# Side chains at a minibinder's interface with lysozyme

The target is a lysozyme from Gammaproteobacteria: MSTNRKGIDLSHFQGDVDFKKVSEAGIEYAFIKATEGATLQDAKYTTYRTDARAVGIKTGAYHYFRALSSTPEAQRDNIVSTLAAAGFDASTEFFAIDAELEGNEKATPDEMAENLHKLLVLLENEKILQGKKPFIYCDNNFWANNISGDKYAFSEYPLWIANWNVSEPKVPATWKEAGKSWSIWQHSNKGRIDGIEADVDLDWVRI

The starting binder has 80 residues: MTFEIEIRNGKRWLLIKATFPRADGSKPIEVEFQVQYKKGKLTEEQLVEIVETHYEHGGRKITKEELQKDLDELREKAKQ

Predicted complex (target, then binder):
């Protein structure tokens, strides 16, 4: 059983990054924004992935979920085409859905759950994911208030929990009641890492 | 908002950047996405998603005038 490993998660908001310095600071994982909604690709995804891998940092990709403004199918298409163009390899890389309230405020808890689940199932069936289940990124408040969790087995997806500035994260009832825990814990959004001039999200990784 | 076209291995990409000042005068927020597209195939719904998403990440509400201006420019670029 491995100890917690250090990770970051980032997007174009971190600007130019010197991944050699990031690696020398002890960072072993980088989870990088790839896409949002049906049309948008983060401008730094391919560059960050290439540079992180060149220095031995293990990478993942995440997608910002749009519950109503984009269909699950269009988001799946955007994800798959973007990951394929970058050379994403699920045997060595991780994929996550970022489920947050911003941009999704008009969705009811039932709509949020249904469309998130549809997207997850579509992605599980894509060859590029090699049969691996996407991680779900969320925080407790979002999940408790905006996901009708009793219709779908969300606990079958590995958890990336956001819970900042605490000594241990609170696991949402969905996973806790199923006897599951977190795989990735985002514990800060104010990280200062040599090689990154901006604040960056910090993660503990036990996968 | 700026829109640049780049051709990569025969595929068209819109490179999209928007810069938003902060009220306290600190470093501006820079929002940067890209979109692979075919000439004239982006729908109005997709064009609106592109513009509104940049403003949302910039931390402010888009005005009707800003939306019209950016959509008109994006619409023209997407035809090229």
């Amino acid at each position: 059983m491995s100890t917690n490993r250090k990770g970051i998660d980032l997007s174009h908001f971190q600007g130019d990054v010197d991944f050699k310095k990031v690696s020398e600071a002890g960072i072993e994982y980088a989870f990088i924004k790839a896409t949002e909604g049906a049309t948008l690709q983060d401008a730094k995804y391919t560059t960050y992935r290439t540079d992180a891998r060149a220095v031995g940092i293990k990478t993942g990709a995440y997608h910002y979920f749009r519950a109503l403004s984009s269909t699950p199918e269009a988001q799946r298409d955007n994800i798959v085409s973007t990951l394929a163009a970058a050379g994403f390899d699920a045997s060595t890389e991780f994929f996550a859905i970022d489920a947050e309230l911003e941009g999704n405020e008009k969705a009811t808890p039932d709509e949020m759950a249904e469309n998130l689940h549809k997207l997850l199932v579509l992605l599980e069936n894509e060859k590029i994911l090699q049969g691996k289940k996407p991680f779900i990124y969320c925080d407790n408040n979002f999940w408790a208030n905006n996901i009708s969790g009793d219709k779908y087995a969300f606990s079958e997806y590995p958890l990336w929990i956001a819970n900042w500035n605490v000594s241990e994260p609170k696991v949402p009832a969905t996973w806790k009641e199923a006897g599951k825990s977190w795989s990735i814990w985002q514990h800060s959004n104010k990280g200062r890492i040599d090689g990154i001039e901006a604040d960056v999200d910090l993660d503990w990784v036990r996968i | 908002m700026t829109f640049e076209i780049e051709i990569r291995n025969g595929k068209r990409w819109l490179l999209i950047k928007a810069t938003f000042p902060r009220a306290d005068g600190s470093k501006p927020i820079e929002v940067e996405f890209q979109v692979q597209y075919k000439k004239g195939k982006l729908t109005e719904e997709q064009l609106v998603e592109i513009v509104e998403t940049h403003y949302e990440h910039g931390g402010r509400k888009i005005t009707k005038e800003e939306l019209q201006k950016d959509l008109d420019e994006l619409r023209e670029k997407a035809k090229q």

The binder's third strand forms backbone hydrogen bonds with target Gln41 and Ala43 and lies against target His12 and Phe13. Its first helix crosses the target loop from Glu36 to Leu40 and reaches target Arg66, Ser70 and Glu102. All structures and effects on binding described here are computed, not measured.

Each variant is compared with the reference, the best design so far.

## The first helix

The first variant changes binder glutamate 49 to phenylalanine, and is predicted to perform far worse than the starting reference. Glu49 hydrogen-bonds to target Thr39 and Ser70. A phenyl ring cannot make those bonds, which may be why the variant has no reliable placement on the target.

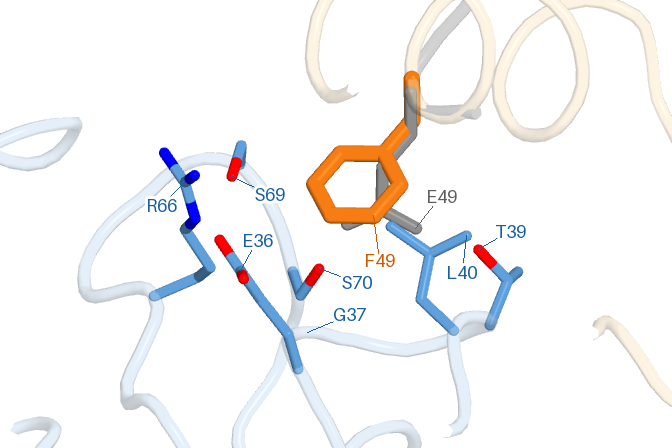
Glutamate 49 (gray) to phenylalanine (orange), overlaid on the reference pose, with target Thr39, Ser69 and Ser70 in blue. The close-ups each come from a single predicted structure, whose polar contacts are dashed; only those that persist from model to model count as bonds in the text.

With serine in place of binder glutamate 56, the complex is expected to be more stable. Glu56 forms a salt bridge with target Arg66 and a hydrogen bond to the backbone of target Gly103, but sits near the target's acidic Glu102 and Glu105. Ser56 only grazes Glu102, while binder Ile50 gains contact with target Thr39. Relief from charge repulsion plausibly outweighs the lost bonds. Ser56 is carried forward.

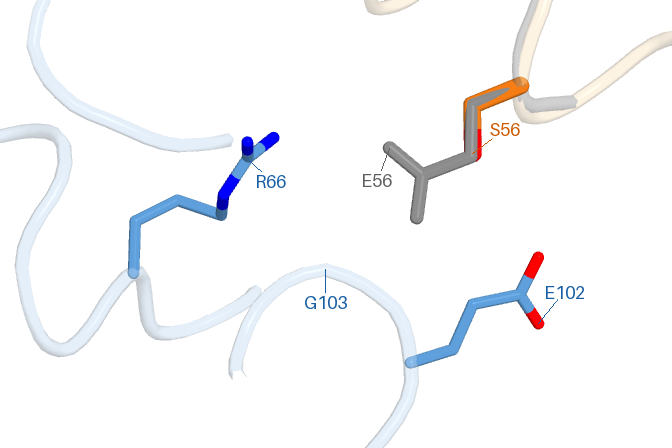
Glutamate 56 to serine, with target Arg66, Glu102 and Gly103.

## The strands and their surroundings

Once binder isoleucine 29 changes to tyrosine and phenylalanine 33 to leucine, predicted binding falls far below the reference. Both lie on the third strand, where Ile29 brushes target Phe13 and Phe33 nestles among target His12, Lys33, Glu36, Leu40 and Asp42. The variant's pose is uncertain, and this pairing cannot apportion the loss.

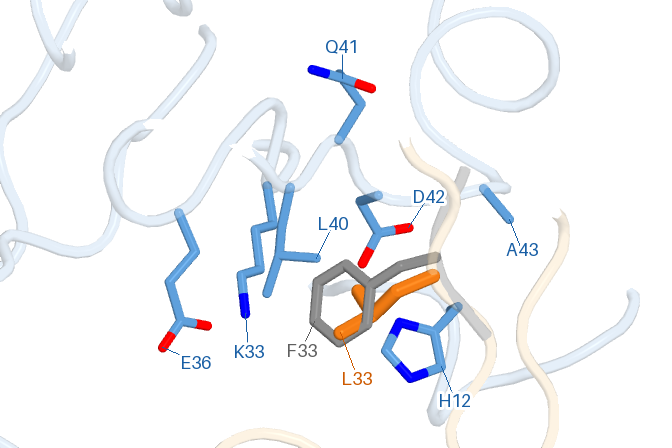
Phenylalanine 33 to leucine, with target His12, Lys33, Glu36, Leu40 and Asp42.

Changing binder isoleucine 29 to arginine alone is expected to lower affinity sharply. A long, charged side chain replaces a hydrophobic one near target Phe13, and no dependable complex emerges. The slight original contact does not explain so large an effect.

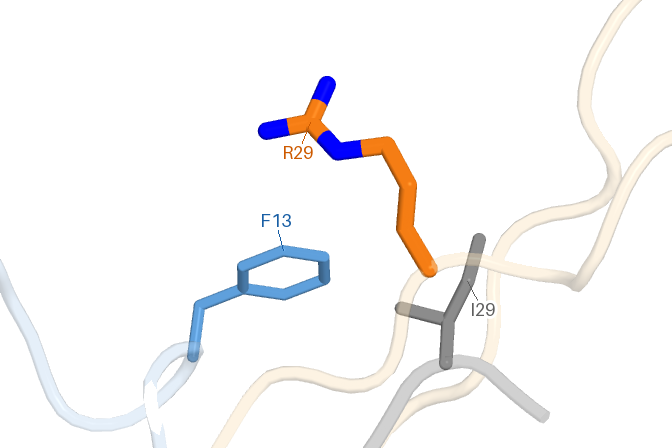
Isoleucine 29 to arginine, beside target Phe13.

The joint effect of binder isoleucine 5 to valine and lysine 39 to proline is improved predicted engagement. Neither position, in the first strand and a loop respectively, holds steady contact with the target before or after. Elsewhere, binder Val35 meets target Leu40, and binder Ser56 hydrogen-bonds to target Glu102. Binder Glu49 trades its bonds to target Thr39 for one to Ser69.

A smaller side chain or stiffer loop might adjust how the binder sits, but neither edit can be credited alone. Both enter the reference.

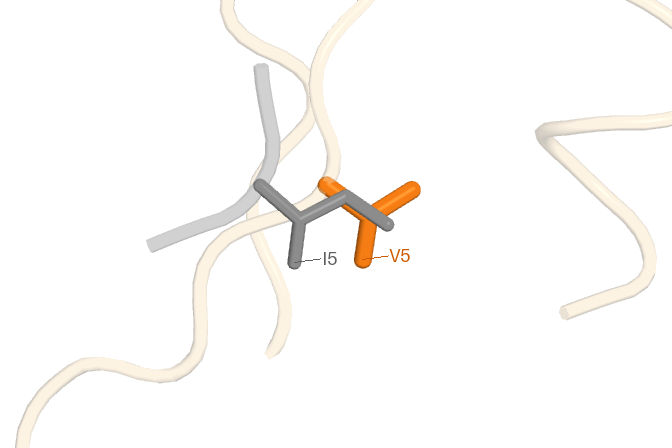
Isoleucine 5 to valine, with no target residue near enough to draw.

The modeled complex suggests that changing binder glutamine 34 to phenylalanine loosens binding greatly. The backbone hydrogen bond to target Gln41 survives, but packing shifts from Gln41 to target Ala43. Binder Glu49 also loses its bond to the backbone of target Ala38, and binder Thr53 leaves target Glu36. The ring may therefore disturb the seating of the helix as well as the strand.

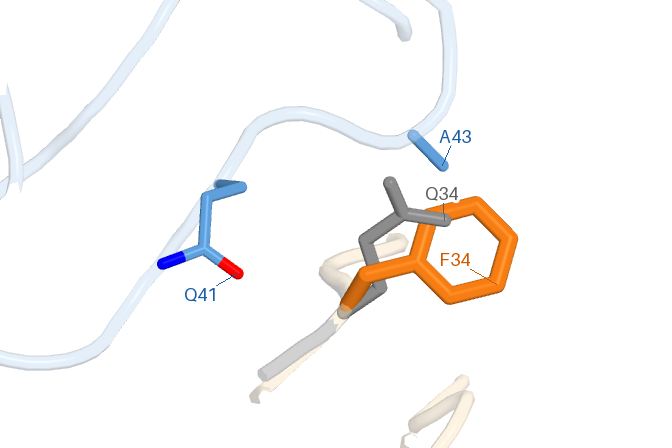
Glutamine 34 to phenylalanine, with target Gln41 and Ala43.

The variant taking binder phenylalanine 33 to arginine performs far worse in the prediction. Phe33 rests against target His12, Lys33, Leu40 and Asp42, whereas the arginine variant finds no convincing position. Burying a charge here, particularly beside the target's lysine, is probably costly.

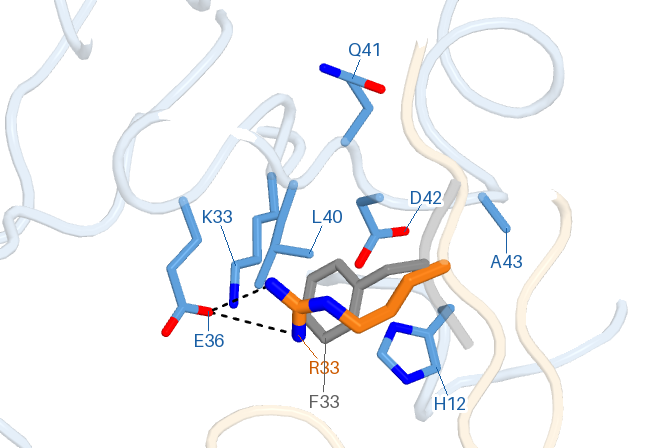
Phenylalanine 33 to arginine, with target His12, Lys33, Leu40 and Asp42.

## Helix and strand along the target loop

If the binder acquires glutamate 49 to aspartate and aspartate 70 to tyrosine, the complex is predicted to be much less stable. Glu49 now hydrogen-bonds to target Ser69, Ser70 and the Ala38 backbone, while Asp70, in the second helix, has no lasting target contact. The variant cannot be placed reliably. Aspartate keeps the charge at 49 but may be too short, although the tyrosine could also contribute.

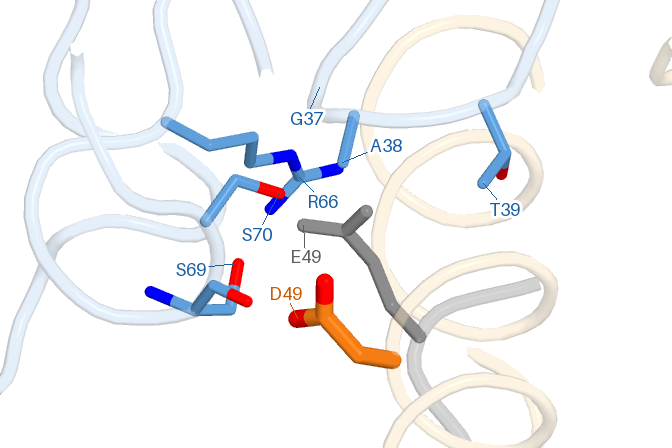
Glutamate 49 to aspartate, overlaid on the reference pose, with target Ala38, Ser69 and Ser70.

With binder valine 35 changed to phenylalanine and histidine 57 to lysine, binding is expected to drop steeply. Val35 sits against target Thr39 and Leu40, which the larger Phe35 only skims. His57 contacts target Phe13 and hydrogen-bonds to target Glu36. Lys57 makes a salt bridge with Glu36, but loses Phe13 and approaches the positive target Lys33. Binder Thr53 also loses contact with Glu36. Either edit could be responsible.

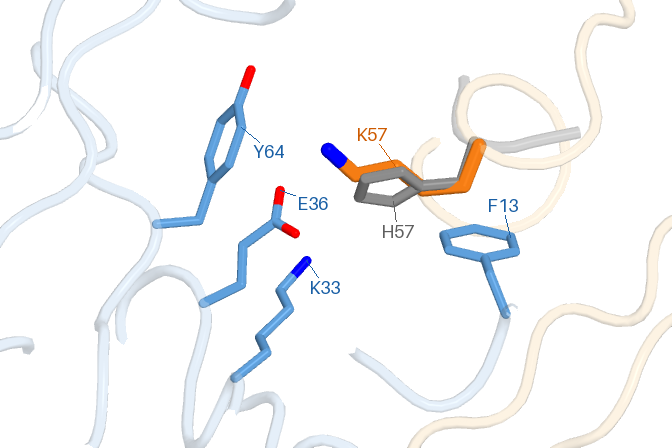
Histidine 57 to lysine, with target Phe13, Lys33, Glu36 and Tyr64.

Pairing binder phenylalanine 33 to glutamate with glutamate 49 to aspartate greatly decreases computed affinity, and leaves no trustworthy pose. One edit replaces a well-packed ring with an acid near target Asp42, and the other shortens the reach toward target Ser69 and Ser70. Both are plausible causes, and neither is isolated.

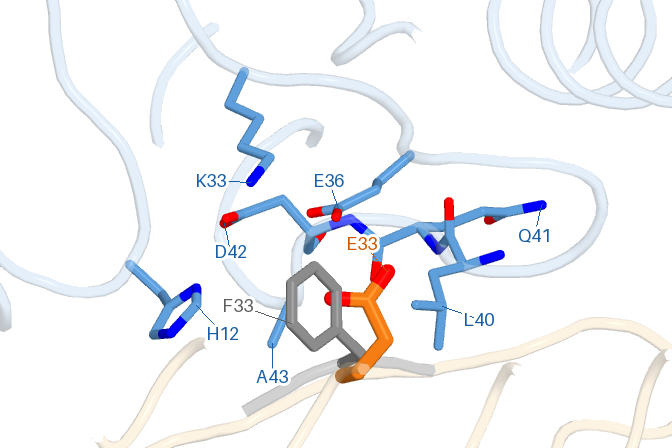
Phenylalanine 33 to glutamate, overlaid on the reference pose, with target His12, Lys33, Leu40 and Asp42.

Together, binder glutamate 32 to valine and glutamate 45 to leucine improve modeled engagement. Val32 keeps the backbone hydrogen bond and packing with target His12, and rests against target Ala43, where Glu32 makes a backbone bond. In the helix, Leu45 reaches target Ser69, whereas Glu45 has no steady partner. Valine's preference for strands and leucine's added packing may each help. Both edits are kept.

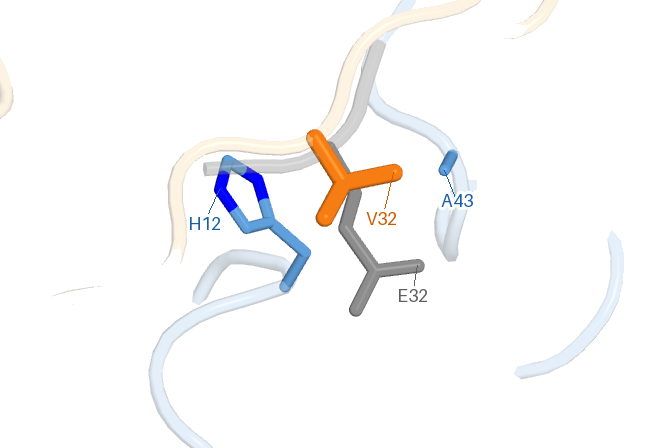
Glutamate 32 to valine, with target His12 and Ala43.

## Around target Lys33 and Leu40

Modeling suggests that binder phenylalanine 33 to leucine, now on its own, loosens binding greatly. Leu33 retains target His12 and Leu40 but loses target Lys33 and Asp42. Being hydrophobic is apparently not enough, and the broad, flat ring seems to fill this site better.

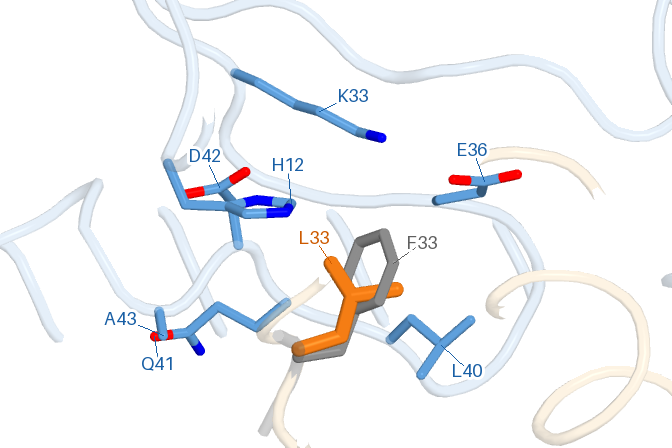
Phenylalanine 33 to leucine, with target His12, Lys33, Leu40 and Asp42.

The variant changing binder phenylalanine 33 to methionine is predicted to perform worse than the reference. Of the ring's partners, Met33 keeps only target Leu40, although binder Ser56 gains packing against target Glu102. This again suggests that the ring's shape matters, but the contacts do not clearly explain why methionine costs less than leucine.

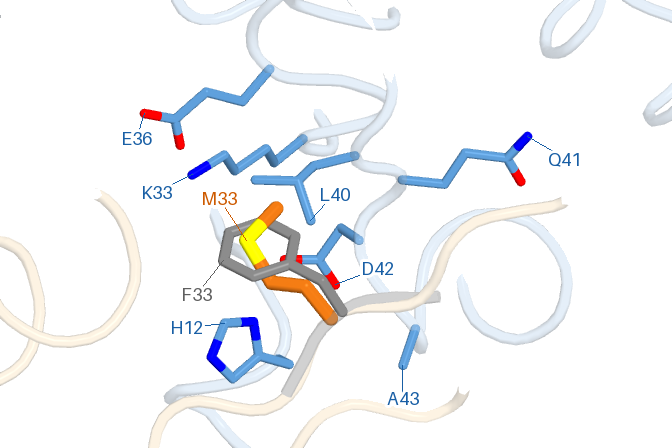
Phenylalanine 33 to methionine, with target His12, Lys33, Leu40 and Asp42.

If binder histidine 57 changes to arginine, the complex is expected to be less stable. Arg57 touches target Phe13 and Tyr64 and forms salt bridges with target Glu36 and Glu102. However, it also lies near target Lys33 and Arg66, and binder Phe33 loses its contact with that lysine. As may happen with Lys57, nearby positive charges could offset the attraction.

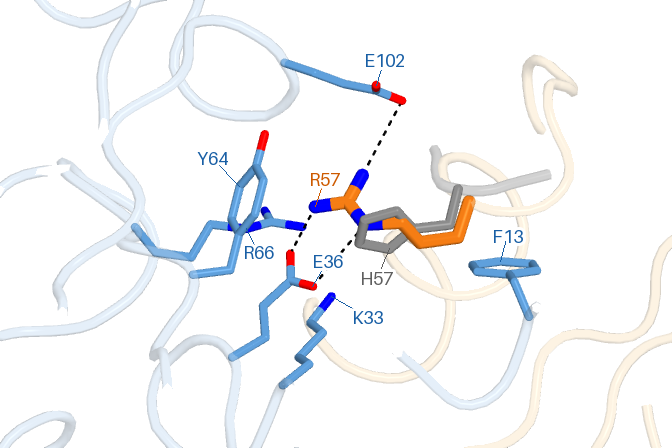
Histidine 57 to arginine, with target Phe13, Lys33, Glu36, Tyr64, Arg66 and Glu102.

Once binder phenylalanine 33 to methionine is combined with isoleucine 50 to leucine, predicted binding falls far below the reference. Met33 contacts target Leu40, Gln41 and Asp42 but misses target His12 and Lys33. Leu50, like Ile50, rests on Leu40. Meanwhile binder Val35 loses Leu40, and binder Glu49 loses its packing against target Ser69. The loss exceeds that from methionine alone, suggesting that leucine's different branching adds a cost in this combination.

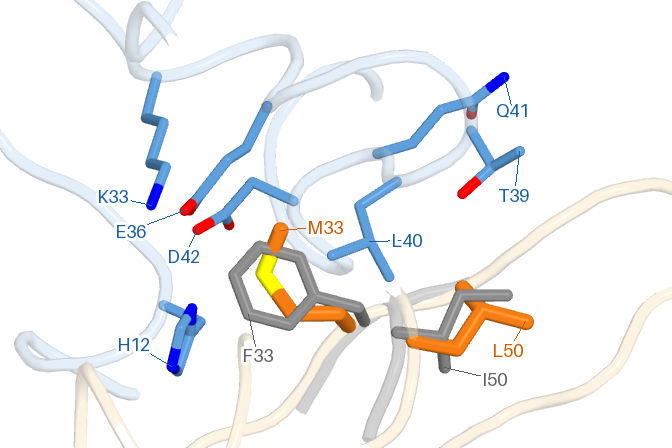
Phenylalanine 33 to methionine and isoleucine 50 to leucine, with target His12, Lys33, Leu40, Gln41 and Asp42.

## The whole interface

The best design carries Val5, Val32, Pro39, Leu45 and Ser56. It is predicted to bind far better than the start, with a confidently modeled interface.

Its sequence is: MTFEVEIRNGKRWLLIKATFPRADGSKPIEVVFQVQYKPGKLTELQLVEIVETHYSHGGRKITKEELQKDLDELREKAKQ

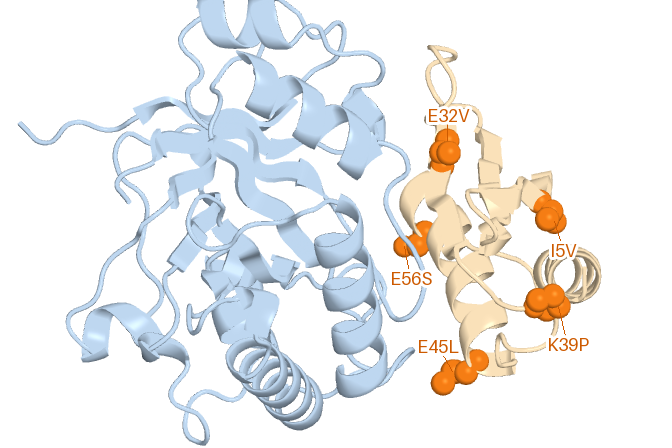
The final complex, with the target pale blue, the binder pale orange and side chains that differ from the start as orange spheres.

The predictions favor a binder strand that hydrogen-bonds through its backbone to target His12 and Gln41, with an aromatic phenylalanine at 33 and glutamine at 34. Binder Val35 and Ile50 supply compact hydrophobic contacts around target Leu40. On the helix, the predictions favor a full-length glutamate at 49 for target Ser69 and Ser70, a small, neutral serine at 56 beside target Glu102, and histidine at 57 against target Phe13 and Glu36. Binder Val5 with Pro39, and Val32 with Leu45, are supported only as pairs.

They disfavor aliphatic or charged replacements at binder position 33, phenylalanine at 34 or 49, and arginine at 29. They also caution against an acid at 56 or a positive charge at 57, where a salt bridge brings the side chain close to like charges on the target.